A glutamate on a helix of the sulfur reduction protein DsrE sits among leucines, a cysteine and other acidic residues. It offers a binder two kinds of surface: a carboxylate that accepts hydrogen bonds and pairs with positive charges, and a short hydrocarbon stem to pack against. Here the binder is a nanobody, with binding loops CDR1, CDR2 and CDR3.

Target sequence: MLPMTTVTVVIQNSPYKENNKAWHALRFAGAALAEDMAVRVHLLDDGVEVGRHSHKVPEGAVNLEELLSELIECGLEVRACGMALNDCSIDESAMLPGIERGSMKALANWVKNSEHVMVF

Starting nanobody: EVQLVESGGGVVQPGGSLRLSCAASGFSVSKYFLYWYRQAAGIERELIASILPPGTTKYVDSVKGRFTISRDNSENTMYLQMNSLRAEDTGLYYCAARDIFGDNPGLVYWGQGTLVTVSS

The two are predicted to dock like this:
């Protein structure tokens, strides 16, 4: 009976930089999954780096590649902006399994169909 | 208080088998990401197997086909079945747990370790 609440999370910032914004975005995504929300992550700008293989994880930092991969296996939906991938010279084959290609049109659709939007 | 207690380590001949146990308290093994790590002398602790809340299991190549990770939710215990043991499997074995859906998914809870020695 209860409709599932949907949140779209936009990650614009590089992993391991920018006051850990990407880290906090993934923390929120996990907590939202635990609240039985449908959680959709759209990677924009430098945020597409969160979704690539072979992170160079700084000493003492949480491995965000591992965290994102684990969240995907627990139901997180993830898209990476195609234009941003090109701008960062990231081939789609270098992205984690389960990440789909995104676009501004796809993001707008997710936002239209979400109760909440969070930008990091 | 989260606690993890390993048992089942010992001395075994090459080709032999051991079953390690990791008894958990303070959380449900069905809700946390669970891991086995090992540490040989002079080497960094290495992840060798994991089991995720959905039940997905993963192994490093060196143990695939020989080791099996599992859990028993009713006993709140994780296991590592180790078959076809080799001298290079000698080391201190740790169980670890992480609440990926919690406030700090970077926090890893560790057991104290159980020693496995494979020698003739």
């Amino acid at each position: 009976m209860l409709p599932m609440t949907t949140v779209t999370v936009v990650i614009q910032n590089s992993p391991y930089k920018e006051n850990n914004k990407a880290w906090h975005a993934l923390r929120f995504a996990g907590a939202a999954l635990a609240e039985d929300m449908a959680v959709r992550v759209h990677l924009l700008d430098d945020g597409v780096e969160v979704g690539r293989h072979s992170h160079k994880v700084p000493e003492g930092a949480v491995n965000l590649e591992e965290l994102l991969s684990e969240l995907i296996e627990c139901g997180l939906e993830v898209r990476a902006c195609g234009m941003a991938l090109n701008d960062c010279s990231i081939d789609e084959s270098a992205m984690l399994p389960g990440i789909e290609r995104g676009s501004m049109k796809a993001l707008a659709n997710w936002v239209k169909n979400s109760e909440h939007v969070m930008v990091f | 208080e989260v606690q993890l207690v390993e048992s089942g380590g010992g001395v075994v001949q090459p080709g032999g088998s051991l079953r390690l146990s990791c008894a958990a308290s303070g959380f449900s093994v069905s809700k946390y990401f669970l891991y086995w790590y090992r540490q040989a002398a002079g080497i960094e602790r290495e992840l060798i197997a994991s089991i995720l809340p959905p039940g997905t299991t993963k192994y490093v190549d060196s143990v695939k086909g020989r080791f099996t990770i599992s859990r028993d939710n009713s006993e709140n215990t994780m296991y590592l079945q180790m078959n076809s043991l080799r001298a290079e499997d000698t080391g201190l074995y740790y169980c670890a747990a992480r609440d990926i859906f919690g406030d700090n998914p970077g926090l890893v809870y560790w057991g104290q370790g159980t020693l496995v020695t494979v020698s003739s």

All structures and all effects of changing the sequence are computed predictions, not measurements. Numbering runs sequentially along each chain and follows no antibody scheme. The glutamate is target Glu70, met at the start by binder Phe33, Tyr35, Arg98 and Ile100.

## Step 1: Asn104→Asp

Introducing Asn104→Asp is predicted to leave binding intact. This CDR3 residue only grazes target Trp23 as either amide or acid, so the new charge seems to have little to act on. Binder Lys58 gains some packing against target Glu73, but the starting design remains the running best.

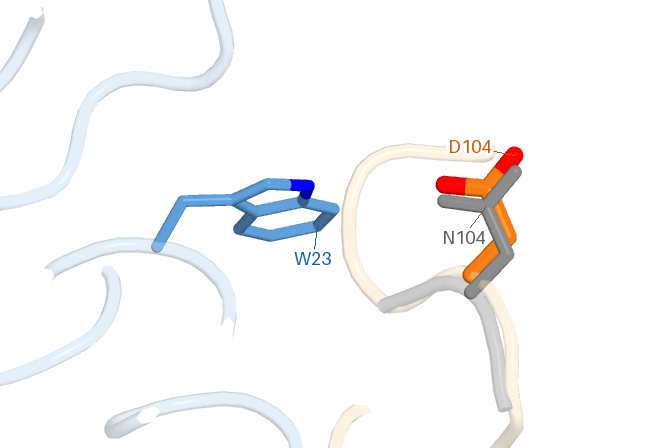
Asn104→Asp beside target Trp23, with the old side chain in gray, the new one in orange and the target in blue. Each close-up shows one of several predicted models, with close polar atoms joined by dashes; the text counts only contacts that most of the models share.

## Step 2: Arg98→Ser

Arg98→Ser leaves the binder's predicted hold looser than that of the running best. Arg98 in CDR3 forms a salt bridge with target Glu70, which a short, neutral serine cannot reproduce. That loss is the likely cause, though the variant cannot be placed reliably. Arginine stays.

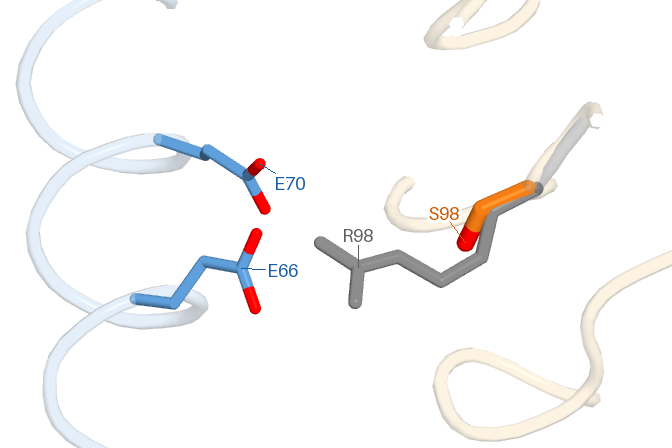
Arg98→Ser, overlaid on the earlier pose near target Glu66 and Glu70.

## Step 3: Asp103→Tyr

For Asp103→Tyr, the prediction is impaired binding. Asp103 in CDR3 holds target Arg27 through a backbone hydrogen bond and a salt bridge. Tyrosine removes the charge and adds bulk, either of which might explain why no dependable pose emerges. Aspartate stays.

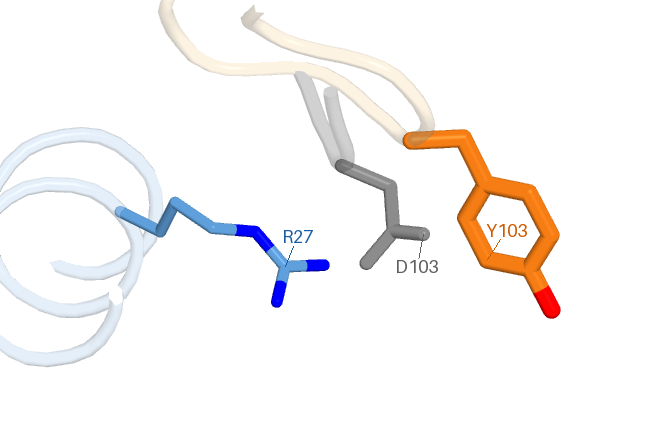
Asp103→Tyr, superimposed on the earlier pose beside target Arg27.

## Step 4: Phe33→Asn

Introducing Phe33→Asn is predicted to raise binding greatly. In CDR1, the phenylalanine ring lies against target Glu70 and Cys74, whereas asparagine donates a hydrogen bond to Glu70. A smaller side chain may fit more comfortably beside the carboxylate, and the polar contact may help too. This variant becomes the running best.

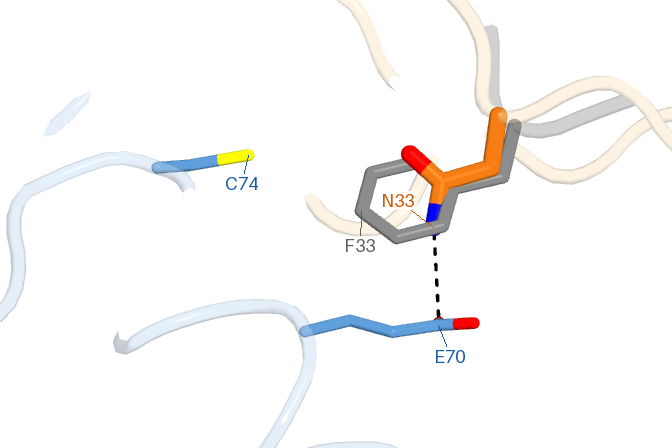
Phe33→Asn with target Glu70 and Cys74.

## Step 5: Asn33→Gln + Gly106→Arg

Asn33→Gln + Gly106→Arg leaves the modelled hold far looser, with no trustworthy pose. Glutamine lengthens the side chain that bonds to target Glu70. Arginine adds bulk and charge in CDR3, where glycine just brushes target Trp23 and Val62. Either could disturb the fit, and both are dropped.

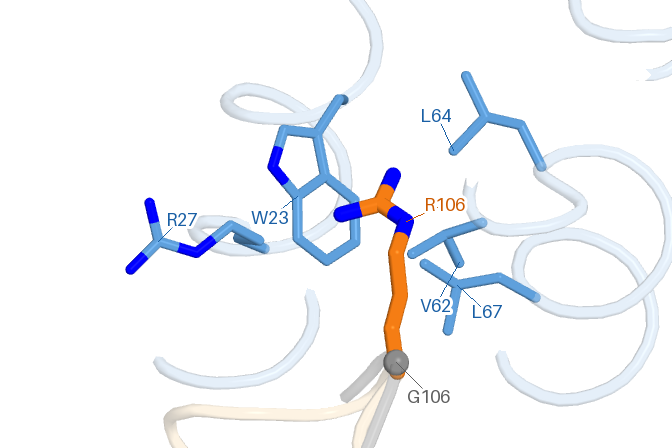
Gly106→Arg, laid over the earlier pose among target Trp23, Arg27, Val62, Leu64 and Leu67.

## Step 6: Thr56→Ser

The computed result for Thr56→Ser is essentially unaltered binding. Both side chains sit in CDR2 at the fringe of target Glu73, so threonine's extra methyl group appears to contribute little. The running best keeps threonine.

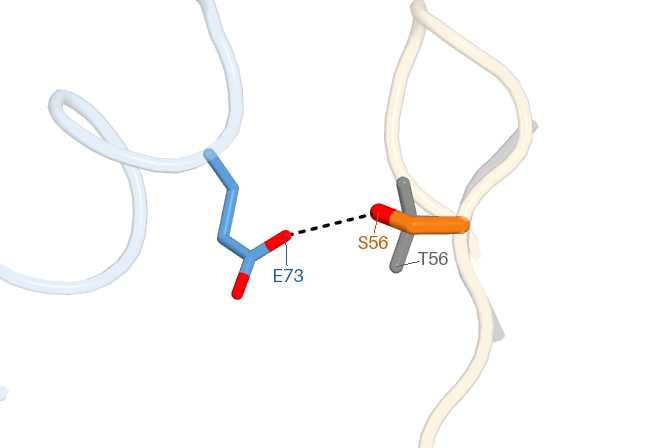
Thr56→Ser near target Glu73.

## Step 7: Asn33→Ile + Leu52→Tyr

Introducing Asn33→Ile + Leu52→Tyr is expected to raise binding. Isoleucine trades the hydrogen bond to target Glu70 for packing against Glu70 and Cys74. In CDR2, tyrosine covers target Glu70 and Glu73 as leucine does, but with a broad, flat ring. Meanwhile, binder Ile100 loses contact with target Leu67 and Glu70.

Neither swap can be credited alone, but the hydrogen bond from position 33 is evidently dispensable in this pairing. Both enter the running best.

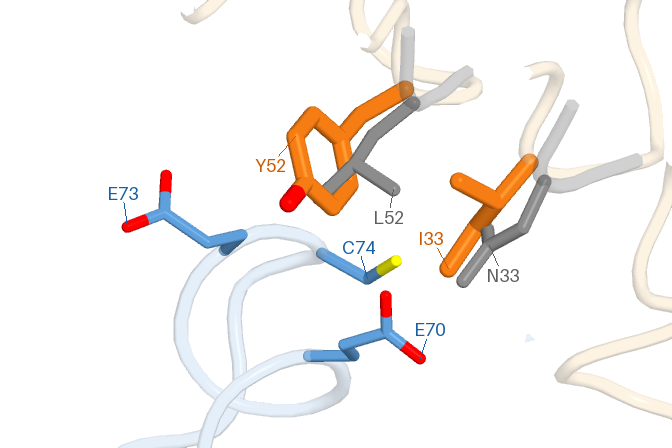
Asn33→Ile + Leu52→Tyr against target Glu70, Glu73 and Cys74.

## Step 8: Lys31→Arg

Lys31→Arg leaves the predicted hold about as it was. The CDR1 lysine has no stable partner, and arginine only skims target Ala34, apparently too lightly to matter. Lysine is retained.

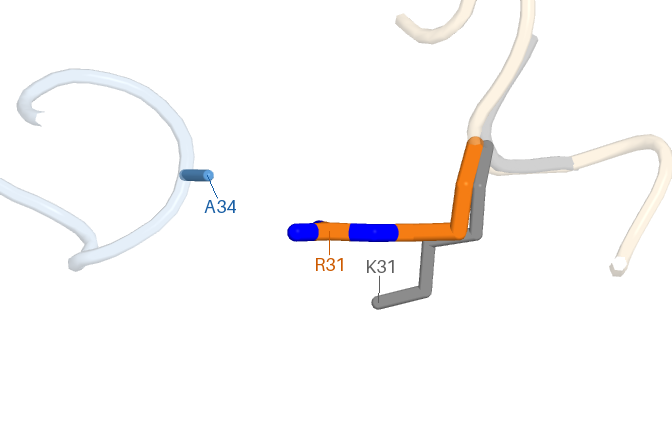
Lys31→Arg near target Ala34.

## Step 9: Lys58→Tyr + Phe101→Lys

For Lys58→Tyr + Phe101→Lys, the prediction is severely impaired binding. Lys58 in CDR2 packs against target Glu73 and pairs with its charge, while Phe101 in CDR3 covers target Gly30, Leu33, Ala34 and Cys74. The swaps remove a salt-bridging charge and offer a charged group to a largely nonpolar patch. Both are plausible costs, but the variant's pose is uncertain and their shares are unknown. Neither is kept.

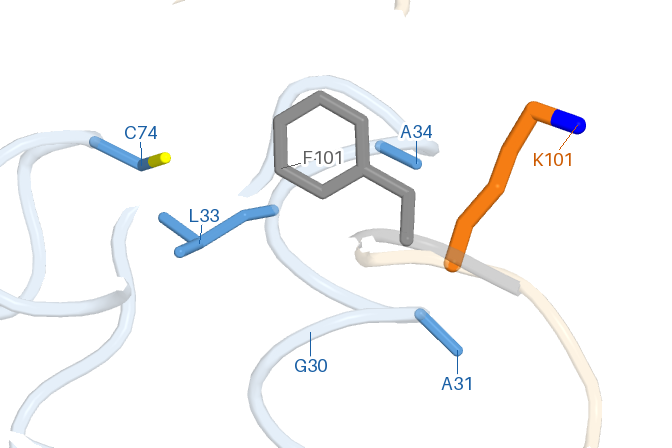
Phe101→Lys with target Gly30, Ala31, Leu33, Ala34 and Cys74.

## Step 10: Tyr52→Phe

Introducing Tyr52→Phe is predicted to raise binding. The ring still rests on target Glu70 and Glu73, and binder Ile33 loses its contact with target Cys74, so the contacts do not explain the gain. Perhaps tyrosine's hydroxyl sheds water without finding a compensating partner. Phe52 joins the running best.

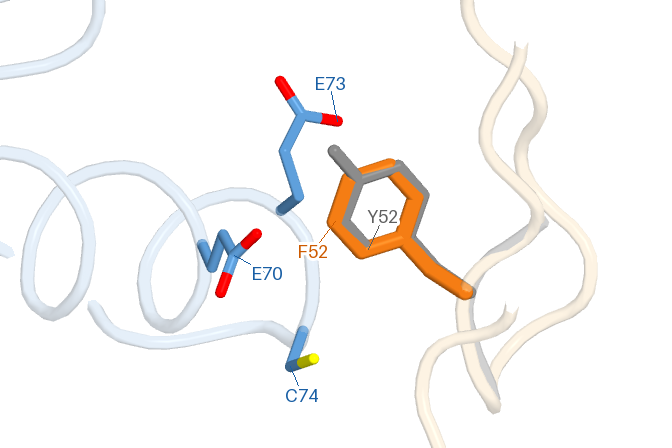
Tyr52→Phe beside target Glu70, Glu73 and Cys74.

## Step 11: Ile33→Tyr + Lys58→Arg

Ile33→Tyr + Lys58→Arg leaves the computed hold far looser, and the binder's placement is unresolved. Tyrosine restores a large ring where isoleucine meets target Glu70, recalling the phenylalanine replaced in step 4. Arginine preserves the charge that pairs with target Glu73 but changes its shape and reach. Crowding at position 33 is a reasonable, unproven suspect. Both swaps are discarded.

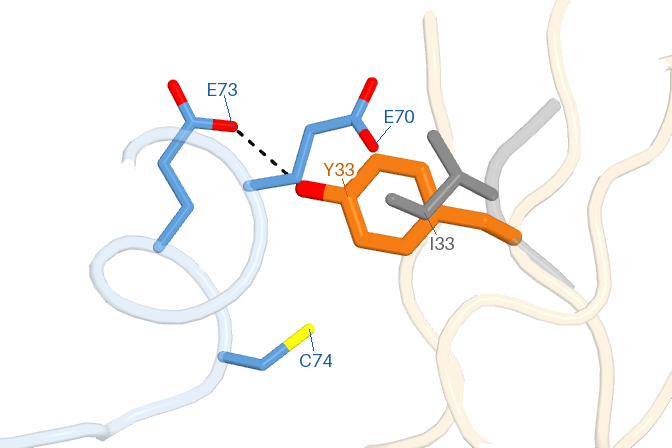
Ile33→Tyr with target Glu70, Glu73 and Cys74.

## Step 12: Ile33→Arg + Thr56→Ser

Modelling Ile33→Arg + Thr56→Ser gives greatly impaired binding. Arg33 makes a salt bridge with target Glu70, but binder Tyr35 loses both its hydrogen bond and its packing there. Target Cys74 gains contact with binder Phe52 and loses it with binder Pro53. Ser56 remains marginal, near target Glu73 and Cys74, and its neutrality in step 6 points to arginine as the cause. The running best stands.

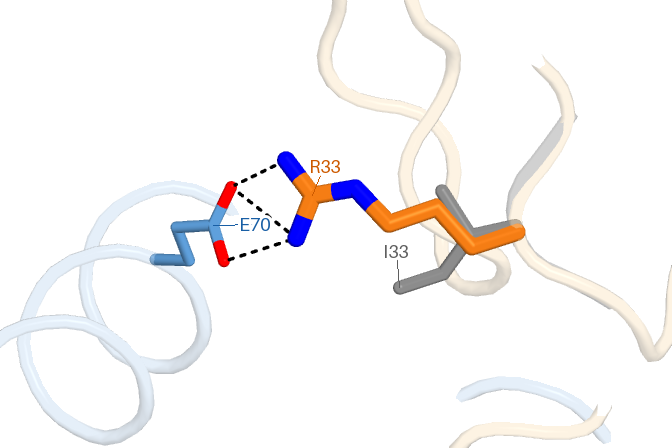
Ile33→Arg at target Glu70, with the old binder laid onto the new pose.

## Step 13: Ile33→Arg

Introducing Ile33→Arg alone is predicted to lower binding sharply, so this swap is enough to do the damage. Arginine both packs against target Glu70 and forms a salt bridge with it, yet binder Tyr35 again loses its packing. Binder Ile100 shifts from target Leu71 and Cys74 to Glu70, while binder Phe101 picks up Leu71. The long side chain seems to unsettle its neighbours by more than a salt bridge repays. Isoleucine stays.

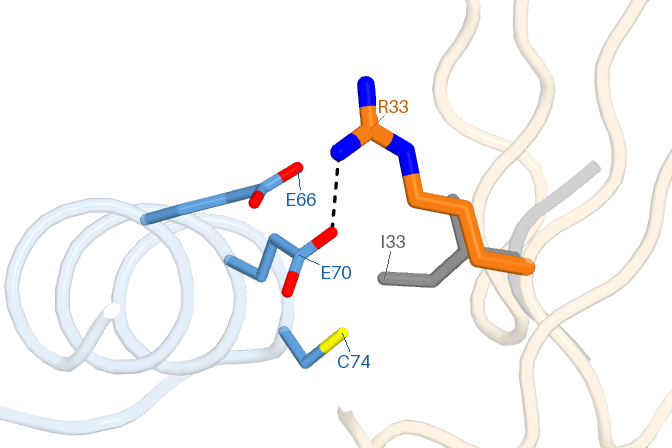
Ile33→Arg among target Glu66, Glu70 and Cys74.

## Step 14: Arg98→Asn + Asp103→Glu

Arg98→Asn + Asp103→Glu leaves the predicted hold much looser. In the running best, Arg98 forms salt bridges with target Glu66 and Glu70, whereas asparagine only hydrogen-bonds to Glu70. Glu103 preserves both interactions with target Arg27. Elsewhere, binder Ile33 regains target Cys74, and binder Tyr35 loses packing against Glu70. The missing positive charge is the likelier cause, consistent with step 2, though the longer acid may contribute. Neither swap is adopted.

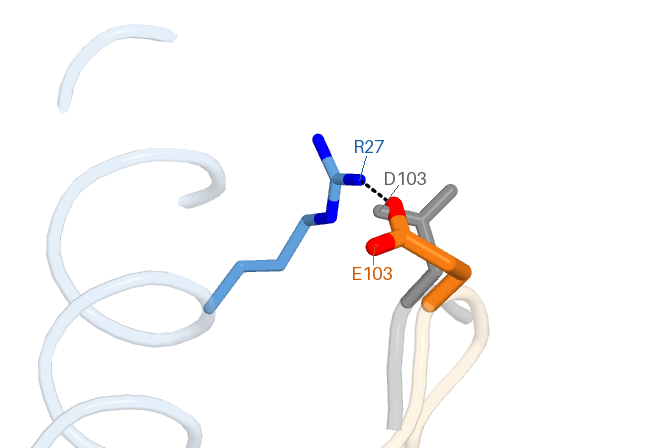
Asp103→Glu beside target Arg27.

## Step 15: Lys31→Arg + Ile33→Arg

The prediction for Lys31→Arg + Ile33→Arg is impaired binding. Arg33 pairs with target Glu70 and brings the same neighbouring shifts as in step 13. Arg31, replacing an unengaged lysine, now hydrogen-bonds to the backbone of target Ala34. That bond may explain why the loss is milder than with Arg33 alone, but the running best is unchanged.

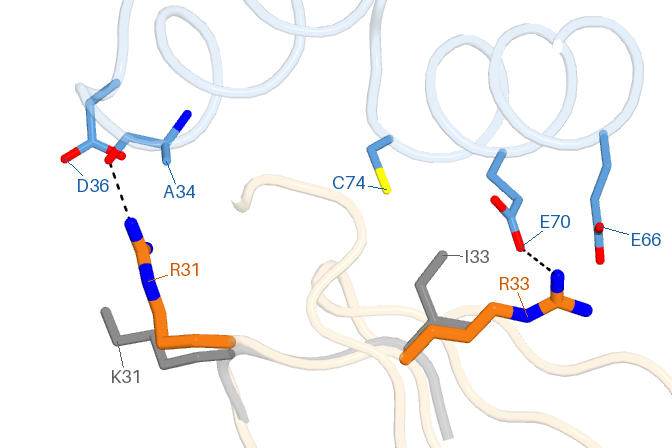
Lys31→Arg + Ile33→Arg with target Ala34, Asp36, Glu66, Glu70 and Cys74.

## Step 16: Thr56→Ser

Introducing Thr56→Ser, now alongside binder Ile33 and Phe52, is expected to leave binding intact. As in step 6, either residue scarcely reaches target Glu73. Threonine remains.

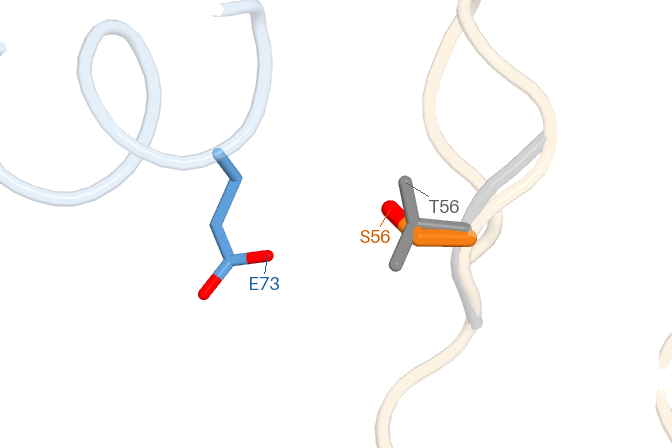
Thr56→Ser next to target Glu73.

## What the target asks of a binder

The overall best is the design from step 10. It differs from the start by Phe33→Ile + Leu52→Phe and is predicted to bind far better, with a confidently modelled interface.

Final nanobody: EVQLVESGGGVVQPGGSLRLSCAASGFSVSKYILYWYRQAAGIERELIASIFPPGTTKYVDSVKGRFTISRDNSENTMYLQMNSLRAEDTGLYYCAARDIFGDNPGLVYWGQGTLVTVSS

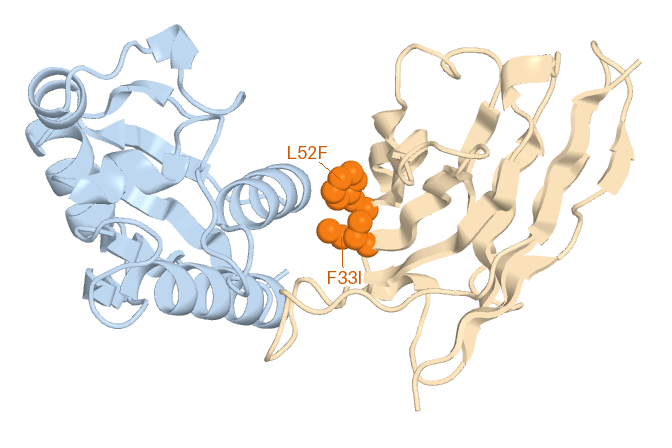
The whole final complex, with the target in pale blue, the binder in pale orange and the side chains that differ from the start as orange spheres.

The predictions favor complementary charges in particular places: binder Arg98 against target Glu66 and Glu70, binder Lys58 against target Glu73, and binder Asp103 against target Arg27. Single swaps support Arg98 and Asp103, while the case for Lys58 rests on its contacts and on paired swaps.

Around target Glu70, they favor a compact residue at binder position 33, such as isoleucine or asparagine, with Tyr35 free to pack and hydrogen-bond. At binder position 52, phenylalanine is preferred to tyrosine. Nonpolar binder residues complete the modelled interface: Phe101 on the patch around target Leu33 and Ala34, Ile100 on target Leu71 and Cys74, Pro53 and Pro54 on target Cys74, and Pro105 on target Trp23, Arg27 and Leu67.

Conservative swaps at binder positions 31, 56 and 104 make little predicted difference alone. The changes to avoid are removing the established charge pairs, probably putting a charge at position 101, and placing a large ring or an arginine at position 33, even when that arginine makes a salt bridge of its own.